The target is a copper amine oxidase-like N-terminal domain-containing protein from Sporotomaculum syntrophicum: MLFSNIRVVVDGALLLDTDEPFLLNGRVYVPLRTVAEALDKEVAWQDNLVLIGSGKQGLLLPYLAPPSVHGVNWRVGESQVNGTVYEQGFHVVGMKGWKEADMTFNVGQKYIKEISGSIALDDGNKENVQPVKVKIMLDKEIIWQGTLKSGQKPIPITIKPAVKSRQIIVQMDNLAETRIDFIGFKAKY

The starting binder is a 125-residue nanobody, numbered sequentially rather than by an antibody scheme: QVQLVESGGGSVQAGGSLRLSCVASGDISSIDLVGWFRQAPGKEREGVAALRINLGSTYYADSVKGRFTVSLDNAKNTVYLQMNSLKPEDTALYYCAAVTKKNSIYDSFDSYSYWGQGTQVTVSA

Structure prediction before any mutation:
Amino acid sequence: MLFSNIRVVVDGALLLDTDEPFLLNGRVYVPLRTVAEALDKEVAWQDNLVLIGSGKQGLLLPYLAPPSVHGVNWRVGESQVNGTVYEQGFHVVGMKGWKEADMTFNVGQKYIKEISGSIALDDGNKENVQPVKVKIMLDKEIIWQGTLKSGQKPIPITIKPAVKSRQIIVQMDNLAETRIDFIGFKAKY
Amino acid sequence: QVQLVESGGGSVQAGGSLRLSCVASGDISSIDLVGWFRQAPGKEREGVAALRINLGSTYYADSVKGRFTVSLDNAKNTVYLQMNSLKPEDTALYYCAAVTKKNSIYDSFDSYSYWGQGTQVTVSA
Repeated sequence: MLFSNIRVVVDGALLLDTDEPFLLNGRVYVPLRTVAEALDKEVAWQDNLVLIGSGKQGLLLPYLAPPSVHGVNWRVGESQVNGTVYEQGFHVVGMKGWKEADMTFNVGQKYIKEISGSIALDDGNKENVQPVKVKIMLDKEIIWQGTLKSGQKPIPITIKPAVKSRQIIVQMDNLAETRIDFIGFKAKY
Repeated sequence: QVQLVESGGGSVQAGGSLRLSCVASGDISSIDLVGWFRQAPGKEREGVAALRINLGSTYYADSVKGRFTVSLDNAKNTVYLQMNSLKPEDTALYYCAAVTKKNSIYDSFDSYSYWGQGTQVTVSA
């Protein structure tokens, strides 16, 4: 760490009452909380994530609670549907040998105000994928279900359960090795 | 940390039954899913059965549906794999594995983070 009397100016105002910034490997490191608060953003810590200003925008489901999965691999990242690239979301890909699959987000009795985003089959799928059935549940209650078919536009989902729940569960049937995109798929709490 | 120990393997004639046990210890409350896997010589490891701890849902590979049953004994922290109507093609080293509630926030890489040492099942014609 190299201290060189570095100061931080936020929106034209010099930050006061902050830990001194430092250099490391050619990069400047600044006190996050002080800078974020000067920009009127809240800072929180959750499951090895530093969250800045996330309260009203909601969180992608994996950031709200890392999922445990069966029958799929998953990843946060961009997707492409009908030639359009969507930069934020996550996807699943069905694993060989399993027809039924799930993602389970253990939210620990968290109040779930809204779940929203879009769901689609990715352009990387083969042309003749079979329809995939999807259910979204809060604990044992189905809050959305549908069937995804080749060539469809992303299906918008907006659900306002306004309840506490232990788990958000995505169940998938007839998935095979199909990729499903959860575009901007977030929960507000 | 979670530790998993399998037992119950052995040799049996085709049509016979075996019950495998997977005893969990350590941070047991963190376990969300237990899976059974098998690997025959010269083949890739494959999933056999899985059980969700809290929801109780069970999943089976098509090759074992109707013959194998996975179950949980909470009092003994043990997941069982009851294998009935065994066939020579069921011969393999069987592993149990666990997924904990605190997983990666980016992808499913290393989803099954804890593995047992394996127990051998041999089915003779």

The site is mostly strands and their adjoining loops. In the starting model, the binder's CDR1 and CDR2 lie across target S68, H70, D102 and N106, while CDR3 runs beside target N73 to V76. All structures and binding outcomes here are computed, and none comes from an assay. Each variant is built from the current lead and compared with it, and every edit is to the binder.

## Variant 1: Y59K

The predicted consequence of Y59K, in CDR2, is weakened binding. The tyrosine rests against target H70, W98, E100 and D102 and hydrogen-bonds to D102. Lysine might seem suited to those acidic neighbours, yet the model can no longer place the binder reliably. A flexible, charged chain probably cannot replace the flat ring. The starting design remains the current lead.

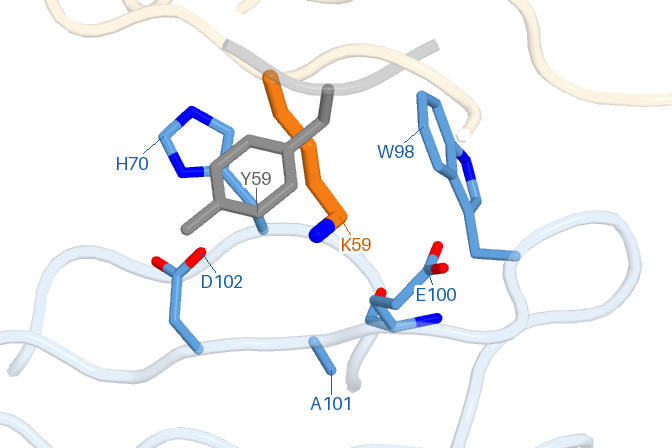
Y59K beside target H70, W98, E100 and D102, with the old side chain gray, the new one orange and target residues blue. Each close-up shows one of several predicted models, with close polar atoms joined by dashes; the text follows the consensus of the predictions, so the two can differ.

## Variant 2: R52Y and I105V

With R52Y in CDR2 and I105V in CDR3, the binder's predicted hold loosens. R52 forms a salt bridge with target D102 and hydrogen-bonds to the side chain and backbone of S68. I105 leans on target L49, Y63 and P66. Tyrosine removes the charge and valine trims the hydrophobic surface, but the variant has no trustworthy pose and the effects cannot be separated. Neither edit is kept.

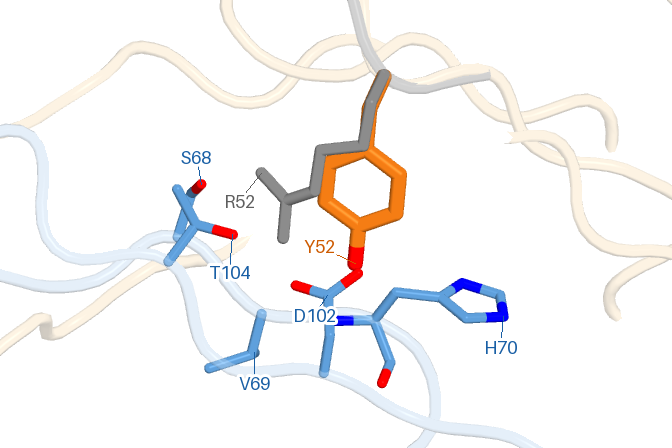
R52Y, overlaid on the earlier pose, near target S68, H70, D102 and T104.

## Variant 3: N103V

Following N103V, in CDR3, the complex shows greatly improved predicted binding. The asparagine only grazes target P66, and valine just brushes P66 and D47. Meanwhile, binder D107 loses its salt bridge to target R75, and binder Y106 its backbone hydrogen bond to target V76. These contacts do not explain the gain, though the branched valine may favor a different loop shape. This variant becomes the current lead.

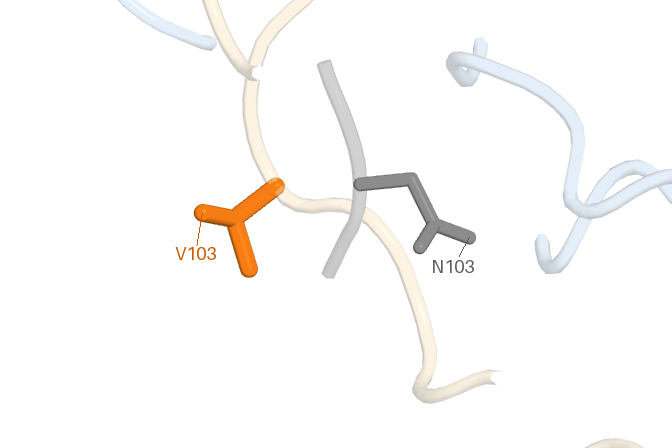
N103V, with no target residue near enough to be drawn.

## Variant 4: L33M and Y59L

Together, L33M in CDR1 and Y59L in CDR2 sharply weaken predicted binding. Methionine keeps leucine's contact with target H70. L59 still meets target H70, W98 and E100 and reaches A101, but has no hydroxyl to bond with D102. The binder shifts, breaking the hydrogen bond from its D32 to target N106 and the contact from its L55 to target I169. Hydrophobic bulk alone seems insufficient at 59, although L33M may share the blame. Both edits are dropped.

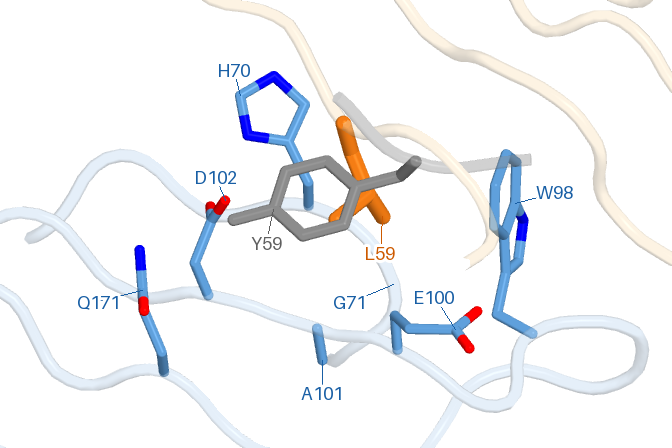
Y59L among target H70, W98, E100, A101 and D102.

## Variant 5: D107S

With D107S, in CDR3, the modelled hold on the target tightens. In the current lead the aspartate has no stable partner, and serine only skims target W74. A plausible reading is that an unpaired charge near the interface is costly to strip of water, whereas a small neutral residue costs less. D107S is carried forward.

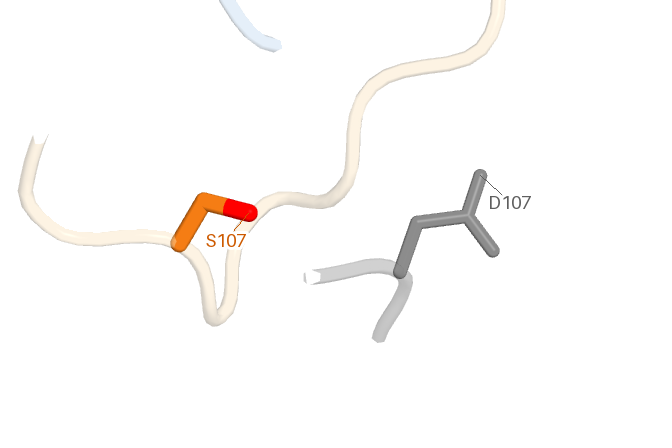
D107S, with no target residue within drawing range.

## Variant 6: I105G and F109Y

Following I105G and F109Y, both in CDR3, predicted binding improves. Glycine gives up isoleucine's contacts with target P62 and Y63 and hydrogen-bonds to W74 through its backbone. At 109, phenylalanine lay against target N73, while tyrosine lies against M95 and hydrogen-bonds to W98.

The framework joins in: binder A61 meets target W98, and binder D62 pairs backbones with target G97. Glycine's flexibility and the new hydroxyl may both help the binder settle toward this target loop, but neither is tested alone. Both enter the current lead.

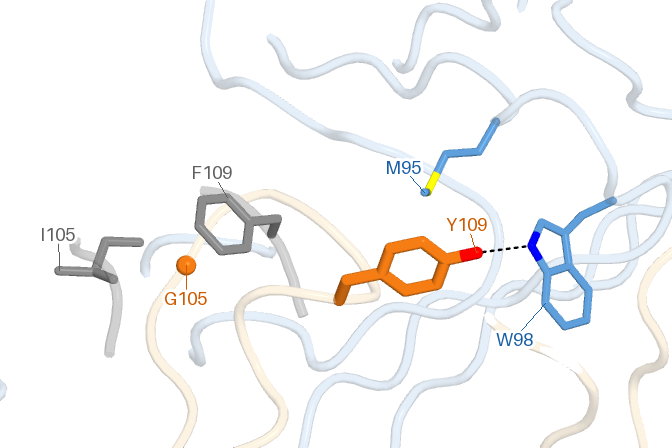
I105G and F109Y, shown with target M95 and W98.

## Variant 7: Y106K

The predicted consequence of Y106K, in CDR3, is essentially preserved binding. Lysine loses the ring's packing against target W74 and R75 but keeps the backbone hydrogen bond to W74, while binder G105 loses its own bond to that residue. Position 106 seems to contribute mainly through its backbone. The current lead stays as it is.

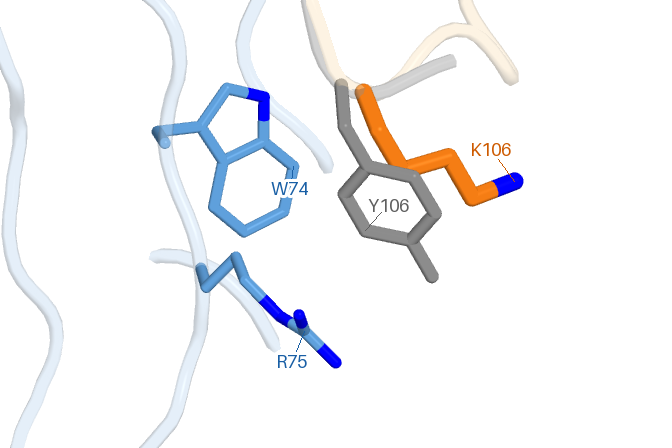
Y106K next to target W74 and R75.

## Variant 8: G105Y and S107D

With G105Y and S107D, both in CDR3, the predicted hold loosens greatly. Tyrosine replaces glycine's backbone bond to target W74 with hydrogen bonds to Q46 and D47 and packing against L49, Y63 and P66. Where serine was only in light contact, aspartate forms a salt bridge with target R75.

These look like gains, but the binder moves, separating its A61 from target W98 and its S57 from target Q171. The new contacts may come at the price of a poorer overall fit. Neither edit is kept.

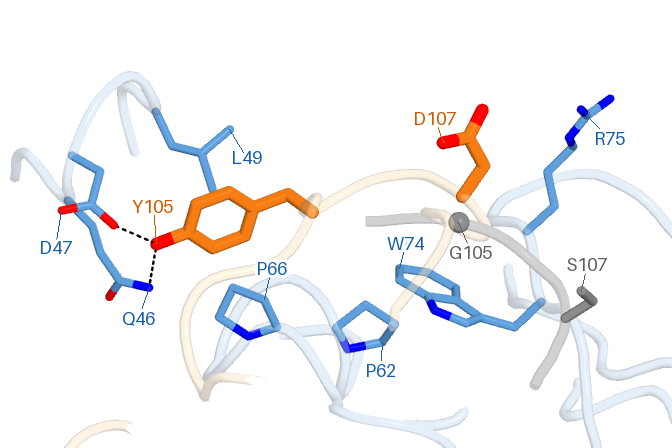
G105Y and S107D with target Q46, D47, L49, P66 and R75.

## Variant 9: S57Q and G105L

Following S57Q in CDR2 and G105L in CDR3, modelled binding is badly impaired. The serine's hydrogen bond to target Q171 disappears, and the longer glutamine merely grazes target S68 and T104. Leucine trades glycine's bond to target W74 for contact with D47 and L49. The pose moves, and binder R52 loses its hydrogen bonds to target S68. Bulk at 105 again accompanies a displaced binder, though again with a second edit present. Both are discarded.

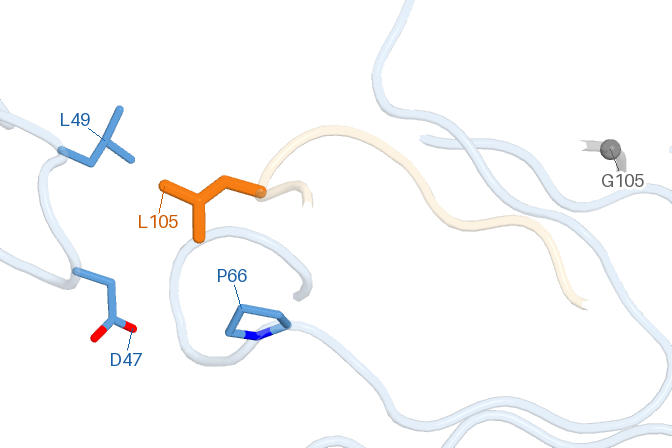
G105L near target D47, L49 and P66.

## Variant 10: L33Q and Y59T

Combining L33Q in CDR1 with Y59T in CDR2 weakens predicted binding severely. L33 has only light contact with target S68 to H70 in the current lead, whereas Y59 spans target H70, W98 and E100 to D102. Threonine has a hydroxyl but is probably too short to cover that surface or reach D102. The variant's placement is too uncertain to confirm this or to apportion blame, and the current lead stands.

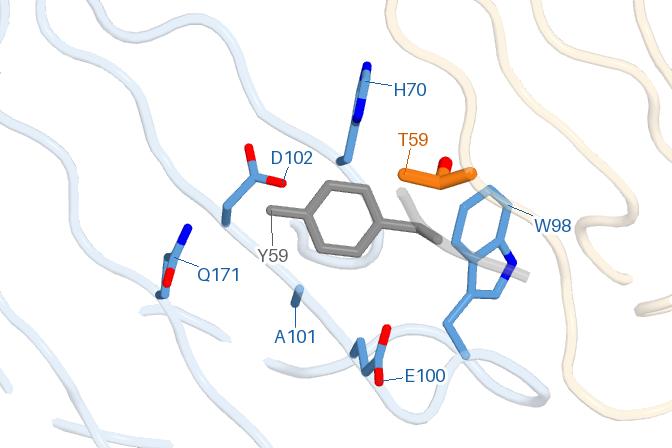
Y59T facing target H70, W98, E100, D102 and Q171.

## Variant 11: Y59N

With Y59N alone, the binder's predicted hold loosens drastically, and no dependable pose emerges. Asparagine can form hydrogen bonds but lacks the ring that covers target H70 and W98. Taken with the lysine, leucine and threonine variants, this suggests that the site wants both a broad flat surface and a polar tip reaching target D102. Y59 stays.

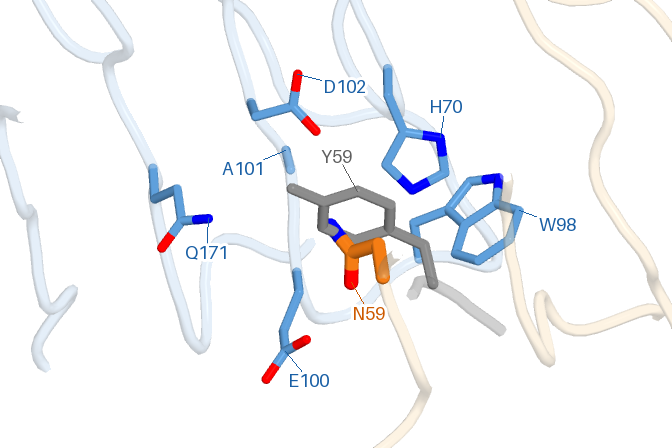
Y59N alongside target H70, W98, E100, D102 and Q171.

## Variant 12: Y106K and S108G

Following Y106K and S108G, both in CDR3, the complex shows improved predicted binding. K106 again loses the ring contacts but hydrogen-bonds to target W74 through its backbone. Glycine gives up serine's packing against target H70 and M95 and its side-chain hydrogen bonds, keeps the backbone pairing with V72, and adds a bond to N73. Binder S107 now bonds to the backbone of target W74.

Y106K alone made little difference to the same lead, so the gain probably comes from S108G or from the combination. Glycine may let the loop lie more snugly along the target strand. Both edits are carried forward.

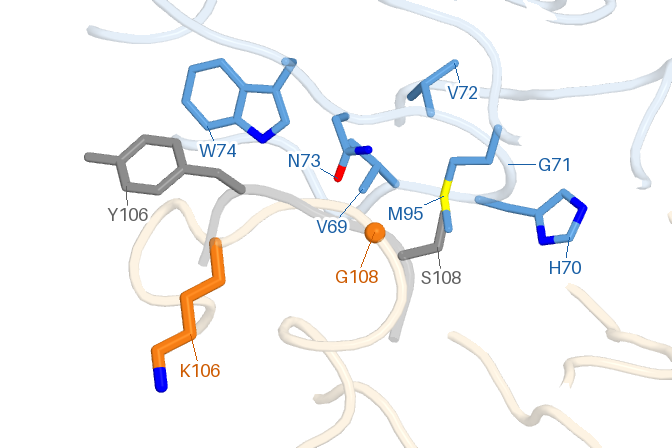
S108G and Y106K along target V69 to W74, with M95 also drawn.

## Variant 13: L33K

The predicted consequence of L33K, in CDR1, is much weaker binding. Lysine exchanges leucine's packing against target H70 for a hydrogen bond to the V69 backbone. Elsewhere, binder D32 loses target N106, binder R52 loses target T104, and binder D62 loses its salt bridge to target K99. A long, charged side chain here seems to unsettle the wider interface. L33 is retained.

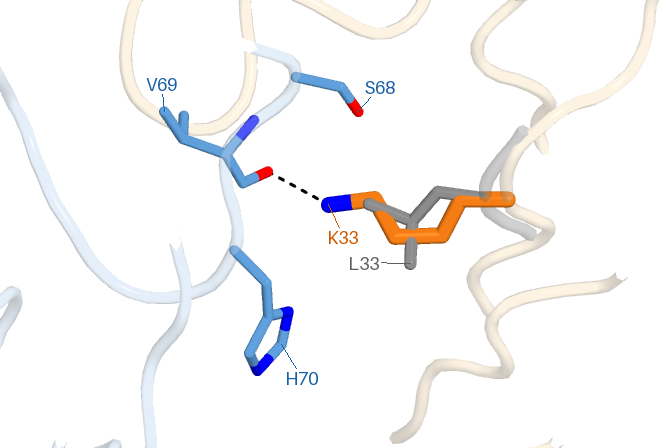
L33K beside target S68, V69 and H70.

## Variant 14: N54L and S104P

With N54L in CDR2 and S104P in CDR3, the modelled hold is about unchanged. Leucine gives up asparagine's hydrogen bond to target Q167 but lies against Q167 and R166. Proline meets target P66, where serine had no lasting contact, while binder V103 loses its contacts with target P66 and S68. The gains and losses may cancel, and neither edit is adopted.

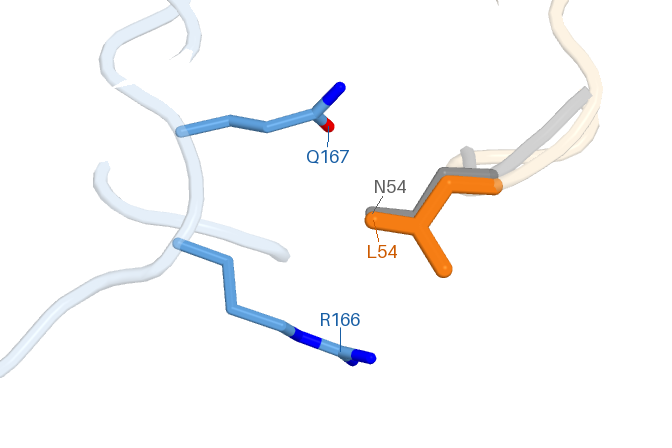
N54L near target R166 and Q167.

## Variant 15: N54L and T58P

Following N54L and T58P, both in CDR2, predicted binding is much the same. Leucine again touches target Q167 without hydrogen-bonding to it, and binder D32 picks up a bond to that residue. Proline, like threonine, scarcely reaches target E100. Both positions appear tolerant of these edits, and the current lead is unchanged.

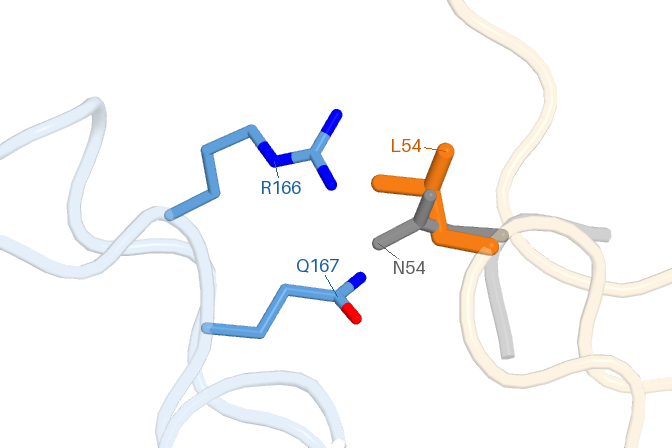
N54L, with target R166 and Q167 drawn.

## The resulting design

The best design is variant 12, which carries N103V, I105G, Y106K, D107S, S108G and F109Y, all in CDR3. It has a confidently modelled interface and is predicted to bind far better than the start: QVQLVESGGGSVQAGGSLRLSCVASGDISSIDLVGWFRQAPGKEREGVAALRINLGSTYYADSVKGRFTVSLDNAKNTVYLQMNSLKPEDTALYYCAAVTKKVSGKSGYDSYSYWGQGTQVTVSA

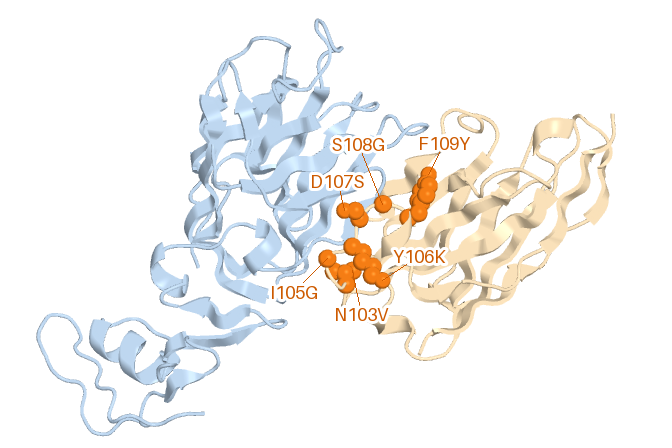
The whole final complex, with the target pale blue, the binder pale orange and the side chains that differ from the start as orange spheres.

## What this target wants

The predictions favor keeping tyrosine at binder position 59, covering target H70 and W98 and bonding to D102, and leucine at 33 against target H70. Binder R52 pairs with target D102 and S68, and binder D32 with target S68 and N106. Both look worth keeping, although R52 is never changed alone and D32 is never changed at all.

In CDR3, they favor valine at 103 and small, neutral residues at 105, 107 and 108, in a loop whose backbone bonds along target V72 to W74. Tyrosine at 109 suits target M95 and W98, while 106 accepts either tyrosine or lysine. Positions 54 and 58 appear to offer some freedom.

The predictions disfavor losing the ring at 59, lysine at 33, aspartate at 107 and, less certainly, bulk at 105. Extra local contacts are no guarantee of better predicted binding when they pull the rest of the binder out of place.